The target is the protease inhibitor Inh from Wenxinia saemankumensis, or possibly one domain of it. The site lies mostly across its strands, where nonpolar side chains mix with polar and acidic ones, and extends onto a loop. The binder is a 112-residue nanobody. Every structure and binding outcome here comes from prediction rather than measurement.

Target sequence: MIVPPEPVELEAGLPFMGSWDCDGMARMTFRPDGYDQGGVVLTYAQLEEIVPGRMWGIVMTDGYVVTVEADGSDWLTWHSPQSGDTFRCRRIEEG

Starting nanobody: EVQLVESGGGLVQAGGSLRLSCVASGITISSSLMAWYRQPPGNERDWVATIIGEYPTYADSVKGRFTVSRDNAKNTLYLQMNSLEPEDTATYYCWDEANKIWGQGTLVTVSS

Folding the sequences together gives this model.
Amino acid sequence: MIVPPEPVELEAGLPFMGSWDCDGMARMTFRPDGYDQGGVVLTYAQLEEIVPGRMWGIVMTDGYVVTVEADGSDWLTWHSPQSGDTFRCRRIEEG
Amino acid sequence: EVQLVESGGGLVQAGGSLRLSCVASGITISSSLMAWYRQPPGNERDWVATIIGEYPTYADSVKGRFTVSRDNAKNTLYLQMNSLEPEDTATYYCWDEANKIWGQGTLVTVSS
């Protein structure tokens, strides 16, 4: 029996932290303690730096994978290897 | 120059096994996000499996039958395919997320 991975917290200062509007799709929010995709909350299993300082692979505890390209600007590229979807996302303020 | 070269495809009877290889050059694959996709004849390319670091994930249709792994010393990504079914027939492609490149593909044909 495979034991699910323990959730981890990510650093709050990572460039992809915060809330994002992805082409009018559901809101995507990265917090240190979890990822909210349109009201569905997932916890993190692992973070890999694919391209240093620019691209990360984020593995959720349920096996869902998201890649993000971010440089600290108000833009983020969101991608799912599993679905093939790519979205251009703009940072939004919590309000 | 970054290149990915798949091999190991062929004809196999249902219930059989194959091991695919993807040899990388121009990159070190040990920390990369790499994936296997497949394109059945006349259809779109579908996701099969992803590996990030040591963490594999799989499409529901292949869980328990396929295993993705890599050998960092040989800079090679593998796909072990067991209990093959005719619907697994496809050209299998290796993908590197960091460089956004595909391999040339290797054809797997599963006969009933």
């Amino acid at each position: 029996m495979i034991v699910p991975p323990e959730p981890v917290e990510l650093e709050a200062g990572l460039p992809f932290m915060g809330s994002w509007d992805c082409d009018g799709m559901a809101r995507m929010t990265f917090r240190p303690d979890g990822y909210d995709q349109g009201g569905v909350v997932l916890t993190y299993a692992q973070l890999e730096e694919i391209v240093p300082g620019r691209m990360w692979g984020i593995v959720m505890t349920d096996g869902y994978v998201v890649t993000v390209e971010a440089d600290g600007s108000d833009w983020l590229t969101w991608h799912s290897p599993q679905s093939g979807d790519t979205f251009r996302c703009r940072r939004i303020e919590e309000g | 120059e970054v290149q990915l070269v798949e091999s190991g495809g062929g004809l196999v009877q249902a219930g059989g096994s194959l091991r695919l290889s993807c040899v990388a050059s121009g990159i070190t694959i040990s920390s990369s996000l790499m994936a296997w996709y497949r394109q059945p004849p006349g259809n779109e390319r579908d996701w099969v499996a992803t590996i990030i670091g040591e963490y594999p994930t799989y499409a529901d249709s292949v869980k328990g039958r396929f295993t993705v792994s890599r050998d960092n010393a040989k800079n090679t990504l593998y796909l072990q395919m067991n209990s093959l079914e005719p619907e697994d027939t496809a050209t299998y492609y290796c993908w590197d997320e960091a460089n956004k490149i595909w391999g040339q593909g290797t054809l797997v044909t599963v006969s009933s």

Numbering is sequential along each chain, with no antibody scheme, and residues are the binder's unless marked as the target's.

At the start, Leu33 in CDR1 rests on target Ile50 and Pro81. Framework Tyr37 hydrogen-bonds to that proline's backbone, and Trp47 covers target Pro81 and Gln82. CDR2 lays Ile52, Tyr55 and Thr57 across the strands, while Glu97 in CDR3 hydrogen-bonds to target Thr67. Each design is compared with its parent, the best design so far.

## Design 1

Is Leu33Ser + Glu97His + Ala98Ile bad news for binding? Yes, predicted binding suffers badly.

No reliable bound arrangement emerges, so only the old contacts offer clues. Serine probably cannot replace leucine's nonpolar surface against target Ile50 and Pro81, and histidine may lose the hydrogen bond to target Thr67.

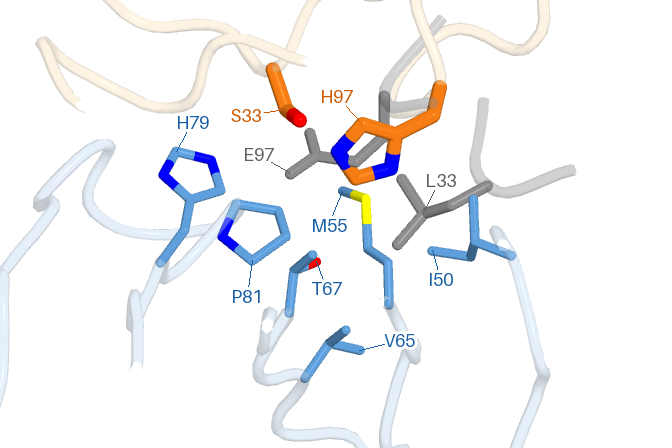
Glu97His + Leu33Ser near target Ile50, Thr67 and Pro81, with old side chains gray, new ones orange and target residues blue. Here and below, any dashes link polar atoms that lie close in one sampled model; the text counts only contacts that most of the models share.

## Design 2

True or false: Tyr55Trp + Glu97Val makes a weaker binder? True, it is predicted to be weaker.

Where this design sits is uncertain. Valine's side chain cannot hydrogen-bond to target Thr67, and tryptophan may be too bulky for tyrosine's place against target Pro5 and Val59.

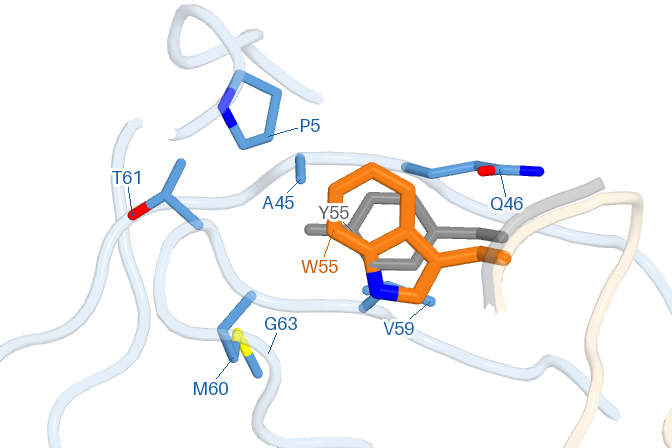
Tyr55Trp beside target Pro5, Gln46 and Val59.

## Design 3

Does Thr28Ser + Tyr55Phe favor binding or disfavor it? It favors binding in the prediction, and becomes the parent.

Position 28 in CDR1 has no lasting contact before or after. Phe55 keeps its ring on target Val59 but leaves target Pro5. Shedding the hydroxyl may suit that nonpolar valine, though the mutations are not tested separately.

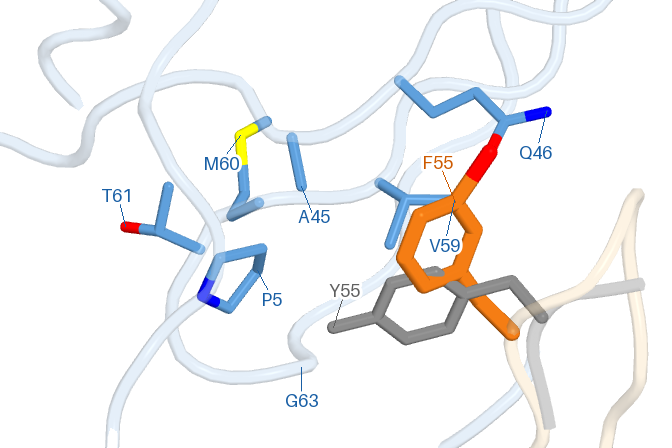
Tyr55Phe among target Pro5, Val59 and Gly63.

## Design 4

Does Glu54Gly + Phe55Tyr give better affinity than the parent has? No, computed affinity is about equal, and the parent stays.

Glycine removes Glu54's faint touch on target Gln46. The restored tyrosine now grazes that glutamine instead of resting on target Val59. Both mutations may be mild, or their effects may cancel.

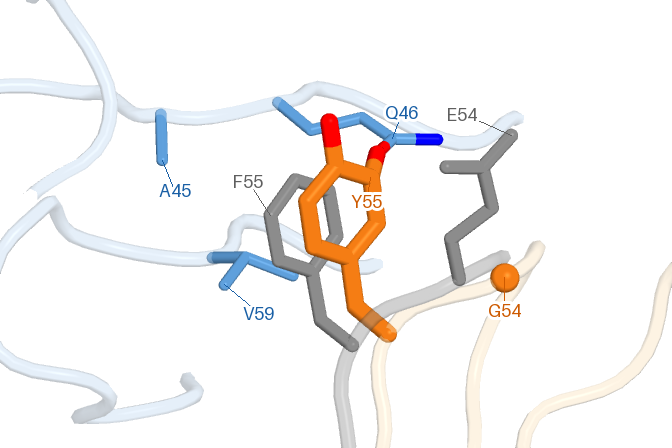
Phe55Tyr + Glu54Gly near target Ala45, Gln46 and Val59.

## Design 5

Would Phe55Arg + Glu97Asp leave binding unaffected? No, modelled binding drops steeply.

The binder finds no dependable placement. Arginine brings a charge where a ring lay on target Val59, and aspartate, a carbon shorter than glutamate, has less reach toward target Thr67. Either could be costly.

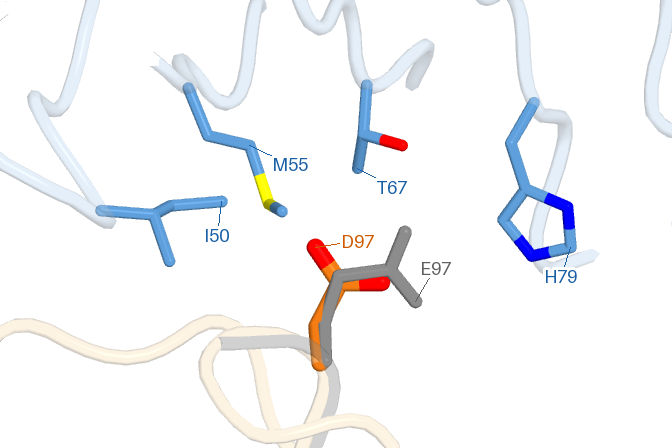
Glu97Asp laid onto the parent's pose, near target Ile50, Thr67 and His79.

## Design 6

Does Leu33Pro + Thr50Ser raise, lower or preserve binding? It lowers predicted binding greatly.

Leu33 and, faintly, Thr50 in CDR2 meet target Pro81 in the parent. Now the binder docks differently, with Pro33 on target Thr77 and Thr86, and Ser50 skimming target His79, Gly84 and Thr86. Proline's restricted backbone may distort the original binding face.

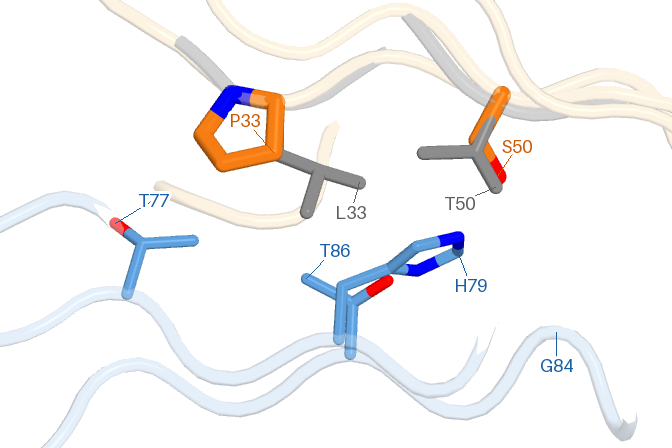
Leu33Pro + Thr50Ser, with the parent laid onto the new pose, near target Thr77, His79 and Thr86.

## Design 7

Does Ser31Lys + Thr57Ser spell trouble for binding? No, predicted binding rises, and both mutations carry forward.

Ser31 in CDR1 brushes target Glu49 and Ile50, whereas lysine brushes only the isoleucine. Ser57, lacking threonine's methyl, sits more lightly on target Gly63. A positive charge may suit this acidic neighborhood, but the contacts do not explain the gain.

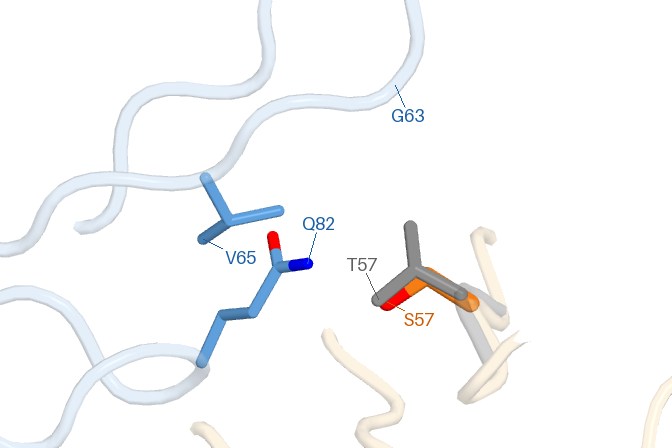
Thr57Ser beside target Gly63, Val65 and Gln82.

## Design 8

True or false: Gly53Ser + Pro56Thr weakens the binder? False, it is computed to be stronger, and becomes the parent.

Within CDR2, Ser53 leans on target Glu48, which glycine hardly reached, and Phe55 gains contact with target Val65. Position 56 stays off the interface, so removing proline may help indirectly by letting the loop settle.

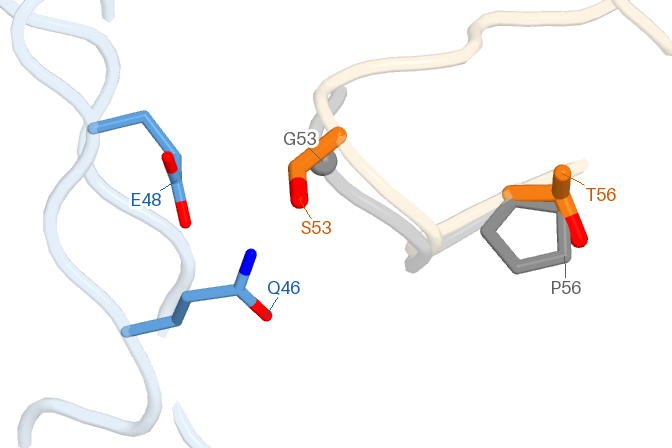
Gly53Ser + Pro56Thr with target Gln46 and Glu48.

## Design 9

Does Leu33Met + Phe55Tyr help binding or hinder it? It hinders predicted binding severely.

The longer methionine keeps target Pro81 and adds target Ile50 and Val65. However, Tyr55 gives up target Gly63 and Val65, and Glu97 stops resting on target Ile50 and His79. Since tyrosine is tolerated in Design 4, methionine may be crowding out its neighbors.

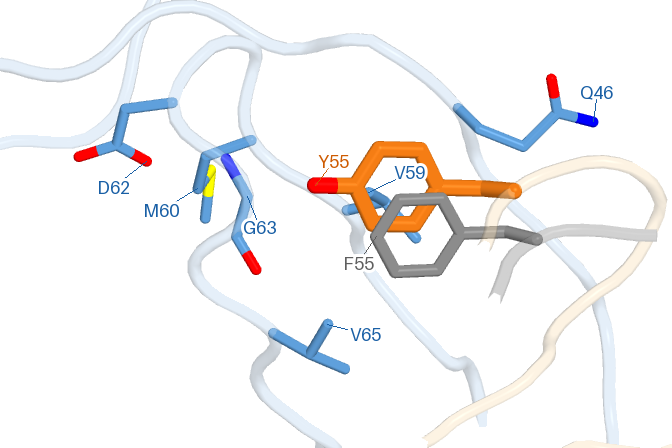
Phe55Tyr near target Val59, Gly63 and Val65.

## Design 10

Does Ile52Gln + Ser53Asn improve on the parent's affinity? No, expected affinity is far poorer.

In the parent, Ile52 spans target Glu48, Ile50 and Gly57, with Ser53 alongside on the glutamate. The new design has no trustworthy docking. Polar amides are costly to bury without hydrogen-bond partners, which may be the difficulty here.

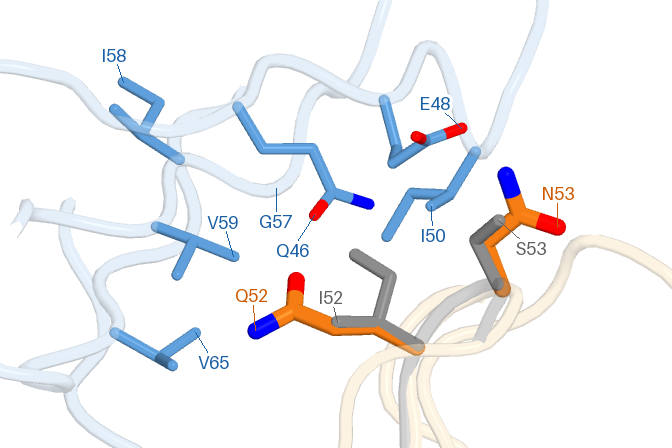
Ile52Gln + Ser53Asn laid onto the parent's pose, near target Glu48, Ile50 and Gly57.

## Design 11

Is binding indifferent to Thr50Leu + Ile52Leu + Ser53Ala? No, predicted binding rises, making this the parent.

Where threonine only grazed target Pro81, Leu50 reaches target Val65 and Gln82. Leu52 and Ala53 keep their predecessors' partners, so touching target Glu48 needs no hydroxyl at 53. Ser57 gains a hydrogen bond to target Gln82, while Glu97 comes off target Ile50. Fuller nonpolar packing and the new bond plausibly contribute, but the credit belongs to the set.

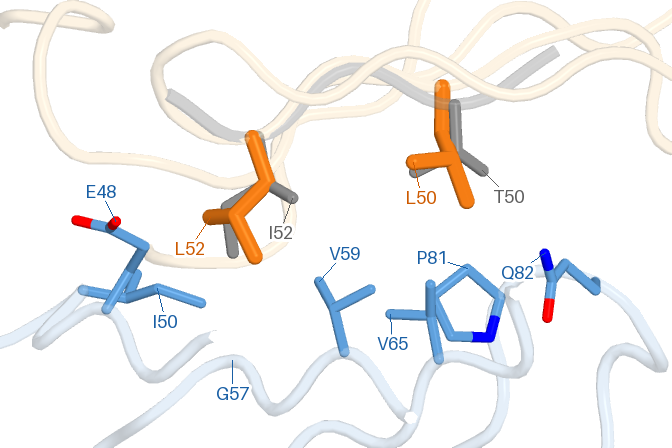
Ile52Leu + Thr50Leu among target Glu48, Ile50, Val65 and Gln82.

## Design 12

Does Lys31Arg + Ser32Pro + Phe55Ile raise binding, lower it or preserve it? It lowers modelled binding sharply.

Arg31 loses touch with the target, although Pro32 and Leu33 close onto target Ile50. Ile55 holds target Val59 but trades target Gly63 and Val65 for Gln46. A branched side chain may cover this patch less well than a flat ring.

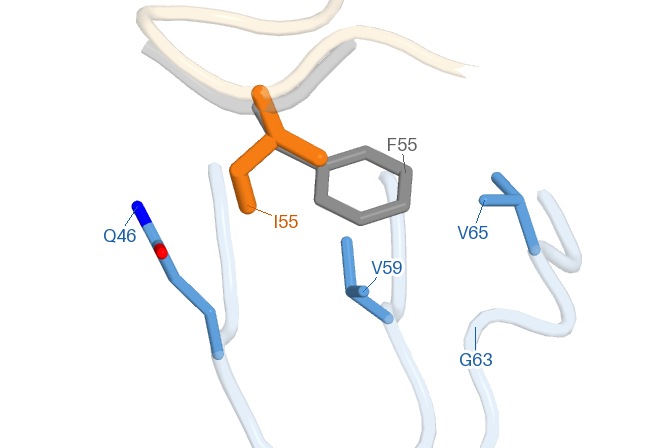
Phe55Ile beside target Gln46, Val59, Gly63 and Val65.

## Design 13

Is Ser32Gln + Phe55Leu bad news for binding? Yes, computed binding suffers heavily.

Position 32 merely brushes target Ile50 either way. Leu55 keeps target Val59 but loses target Gly63 and Val65, and a new hydrogen bond from Glu97 to target His79 does not compensate. Being nonpolar seems insufficient at 55 without the ring's shape.

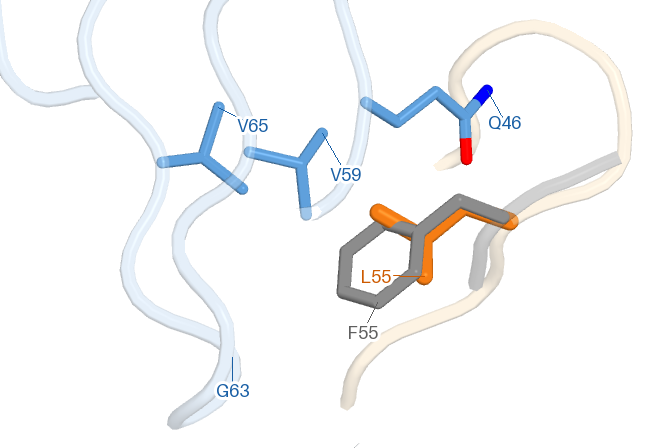
Phe55Leu near target Val59, Gly63 and Val65.

## Design 14

True or false: Ser32Asp + Glu97Asp + Ala98Pro makes the binder weaker? True, it is predicted to be much weaker.

Asp97 retains the hydrogen bond to target Thr67 but falls short of target His79. Asp32 still only skims target Ile50, and its charge may be unwelcome near the target's acids. Firmer contact from Pro98 on target Ile50 and Met55 does not rescue the design.

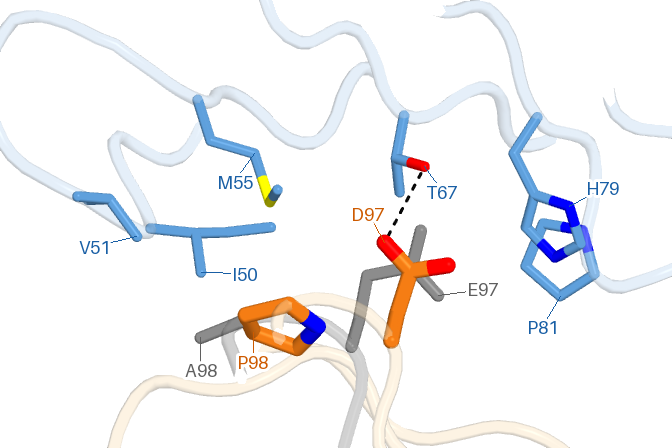
Glu97Asp + Ala98Pro among target Ile50, Met55, Thr67 and His79.

## Design 15

Does Leu52Val + Phe55Leu + Ser57Pro favor binding or disfavor it? The prediction strongly disfavors it.

The shorter Val52 exchanges target Ile50 and Gly57 for Val59, and Leu55 again misses target Gly63 and Val65. Pro57 lacks the hydroxyl to bond with target Gln82. Trp47 also leaves target Pro81, and new contacts elsewhere apparently cannot offset these losses.

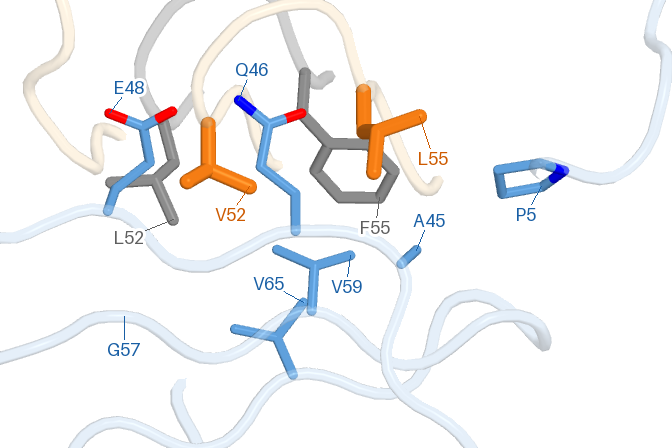
Leu52Val + Phe55Leu near target Glu48, Gly57, Val59 and Val65.

## Design 16

Does Glu97Asp + Ala98Gly + Lys100Asp give better affinity than the parent's? No, predicted affinity is much poorer.

Lys100 in CDR3 forms a salt bridge with target Glu69, and aspartate removes it while reversing the charge. Asp97 again keeps target Thr67 but loses target His79, while position 98 stays peripheral. Both losses probably matter, even though Trp95 now meets target His79 and Pro81.

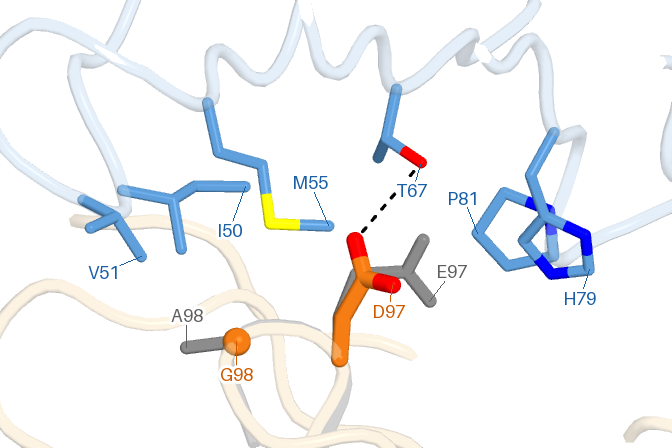
Glu97Asp + Ala98Gly beside target Met55, Thr67 and His79.

## Design 17

Would Leu50Phe + Ser57Thr leave binding as it is? No, computed binding falls a long way.

Phe50 stays on target Val65 but moves from target Gln82 to Pro81. Thr57 loses the hydrogen bond to that glutamine despite retaining a hydroxyl. The added bulk may keep these neighbors from fitting around it together.

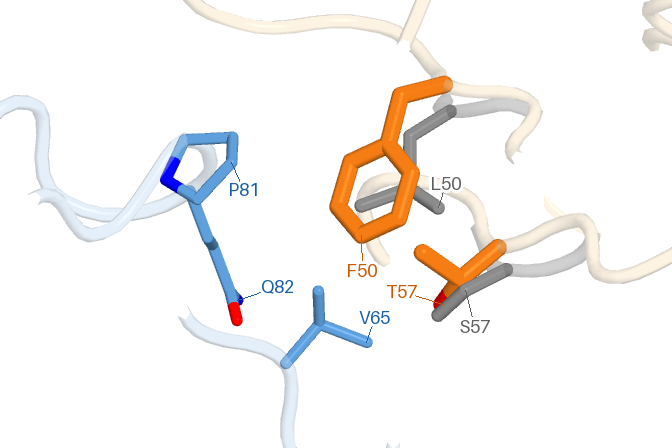
Leu50Phe + Ser57Thr with target Val65, Pro81 and Gln82.

## Design 18

Does Ser32Thr + Leu50Trp raise, lower or preserve binding? It lowers predicted binding.

Thr32, like serine, hardly reaches target Ile50. Trp50 lies on target Val59 and Val65 and hydrogen-bonds to target Gln82. Meanwhile Ser57 loses its own bond there, and Phe55 shifts from target Val65 toward target Ala45 and Gln46. The large indole seems to win contacts at its neighbors' expense.

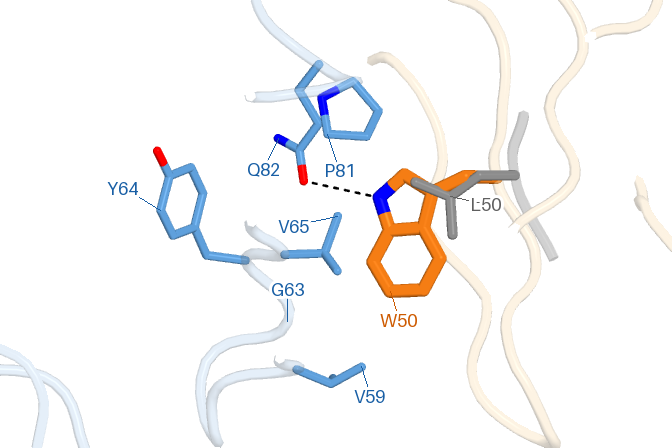
Leu50Trp among target Val59, Val65 and Gln82.

## Design 19

Does Phe55Val + Glu97Tyr spell trouble for binding? Yes, modelled binding suffers greatly.

Val55 makes no lasting contact, and Tyr97 abandons target Thr67 and His79 for Pro81. Leu33 and Tyr37 lose their hold on that proline, and Leu52 leaves target Ile50. Shrinking one anchor while enlarging another may unseat the whole face.

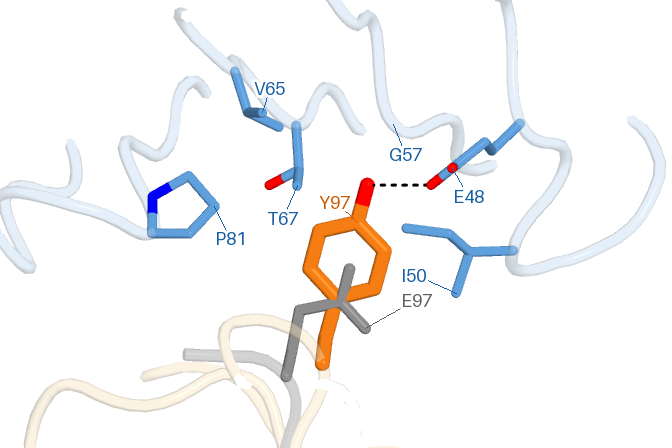
Glu97Tyr, with the parent laid onto the new pose, near target Ile50, Thr67 and Pro81.

## The best design

Design 11 is the overall best, predicted to bind far better than the start. It carries Thr28Ser + Ser31Lys + Thr50Leu + Ile52Leu + Gly53Ala + Tyr55Phe + Pro56Thr + Thr57Ser.

Final sequence: EVQLVESGGGLVQAGGSLRLSCVASGISISKSLMAWYRQPPGNERDWVALILAEFTSYADSVKGRFTVSRDNAKNTLYLQMNSLEPEDTATYYCWDEANKIWGQGTLVTVSS

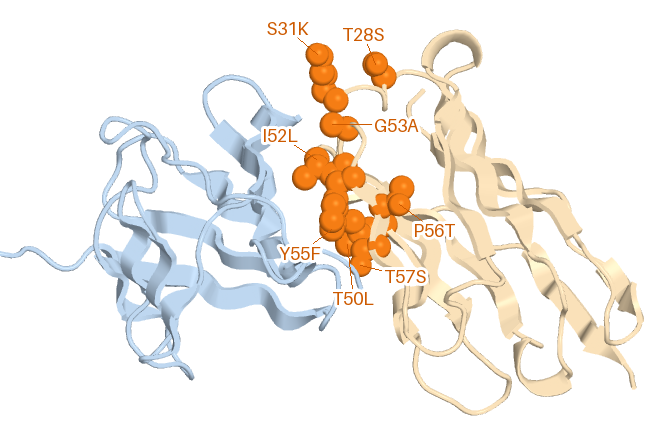
The final complex, with the target pale blue, the binder pale orange and side chains that differ from the start as orange spheres.

## What this target wants

The predictions favor a closely fitted, largely nonpolar CDR2. That means leucine at 50 against target Val65 and Gln82, leucine or isoleucine at 52 across target Glu48, Ile50 and Gly57, and phenylalanine at 55 over target Val59, Gly63 and Val65. Small residues complete the fit: alanine or serine at 53, and serine at 57 to hydrogen-bond with target Gln82.

Around this core, they favor keeping Leu33, Tyr37 and Trp47 on target Pro81, a glutamate at 97 to reach both target Thr67 and His79, and a positive Lys100 opposite target Glu69.

They argue against non-aromatic residues at 55, aromatic bulk at 50, a polar or shorter side chain at 52, and replacing Leu33, Glu97 or Lys100. Because every design combines mutations, these preferences are inferences. Throughout, an added contact is worth weighing against what its neighbors give up.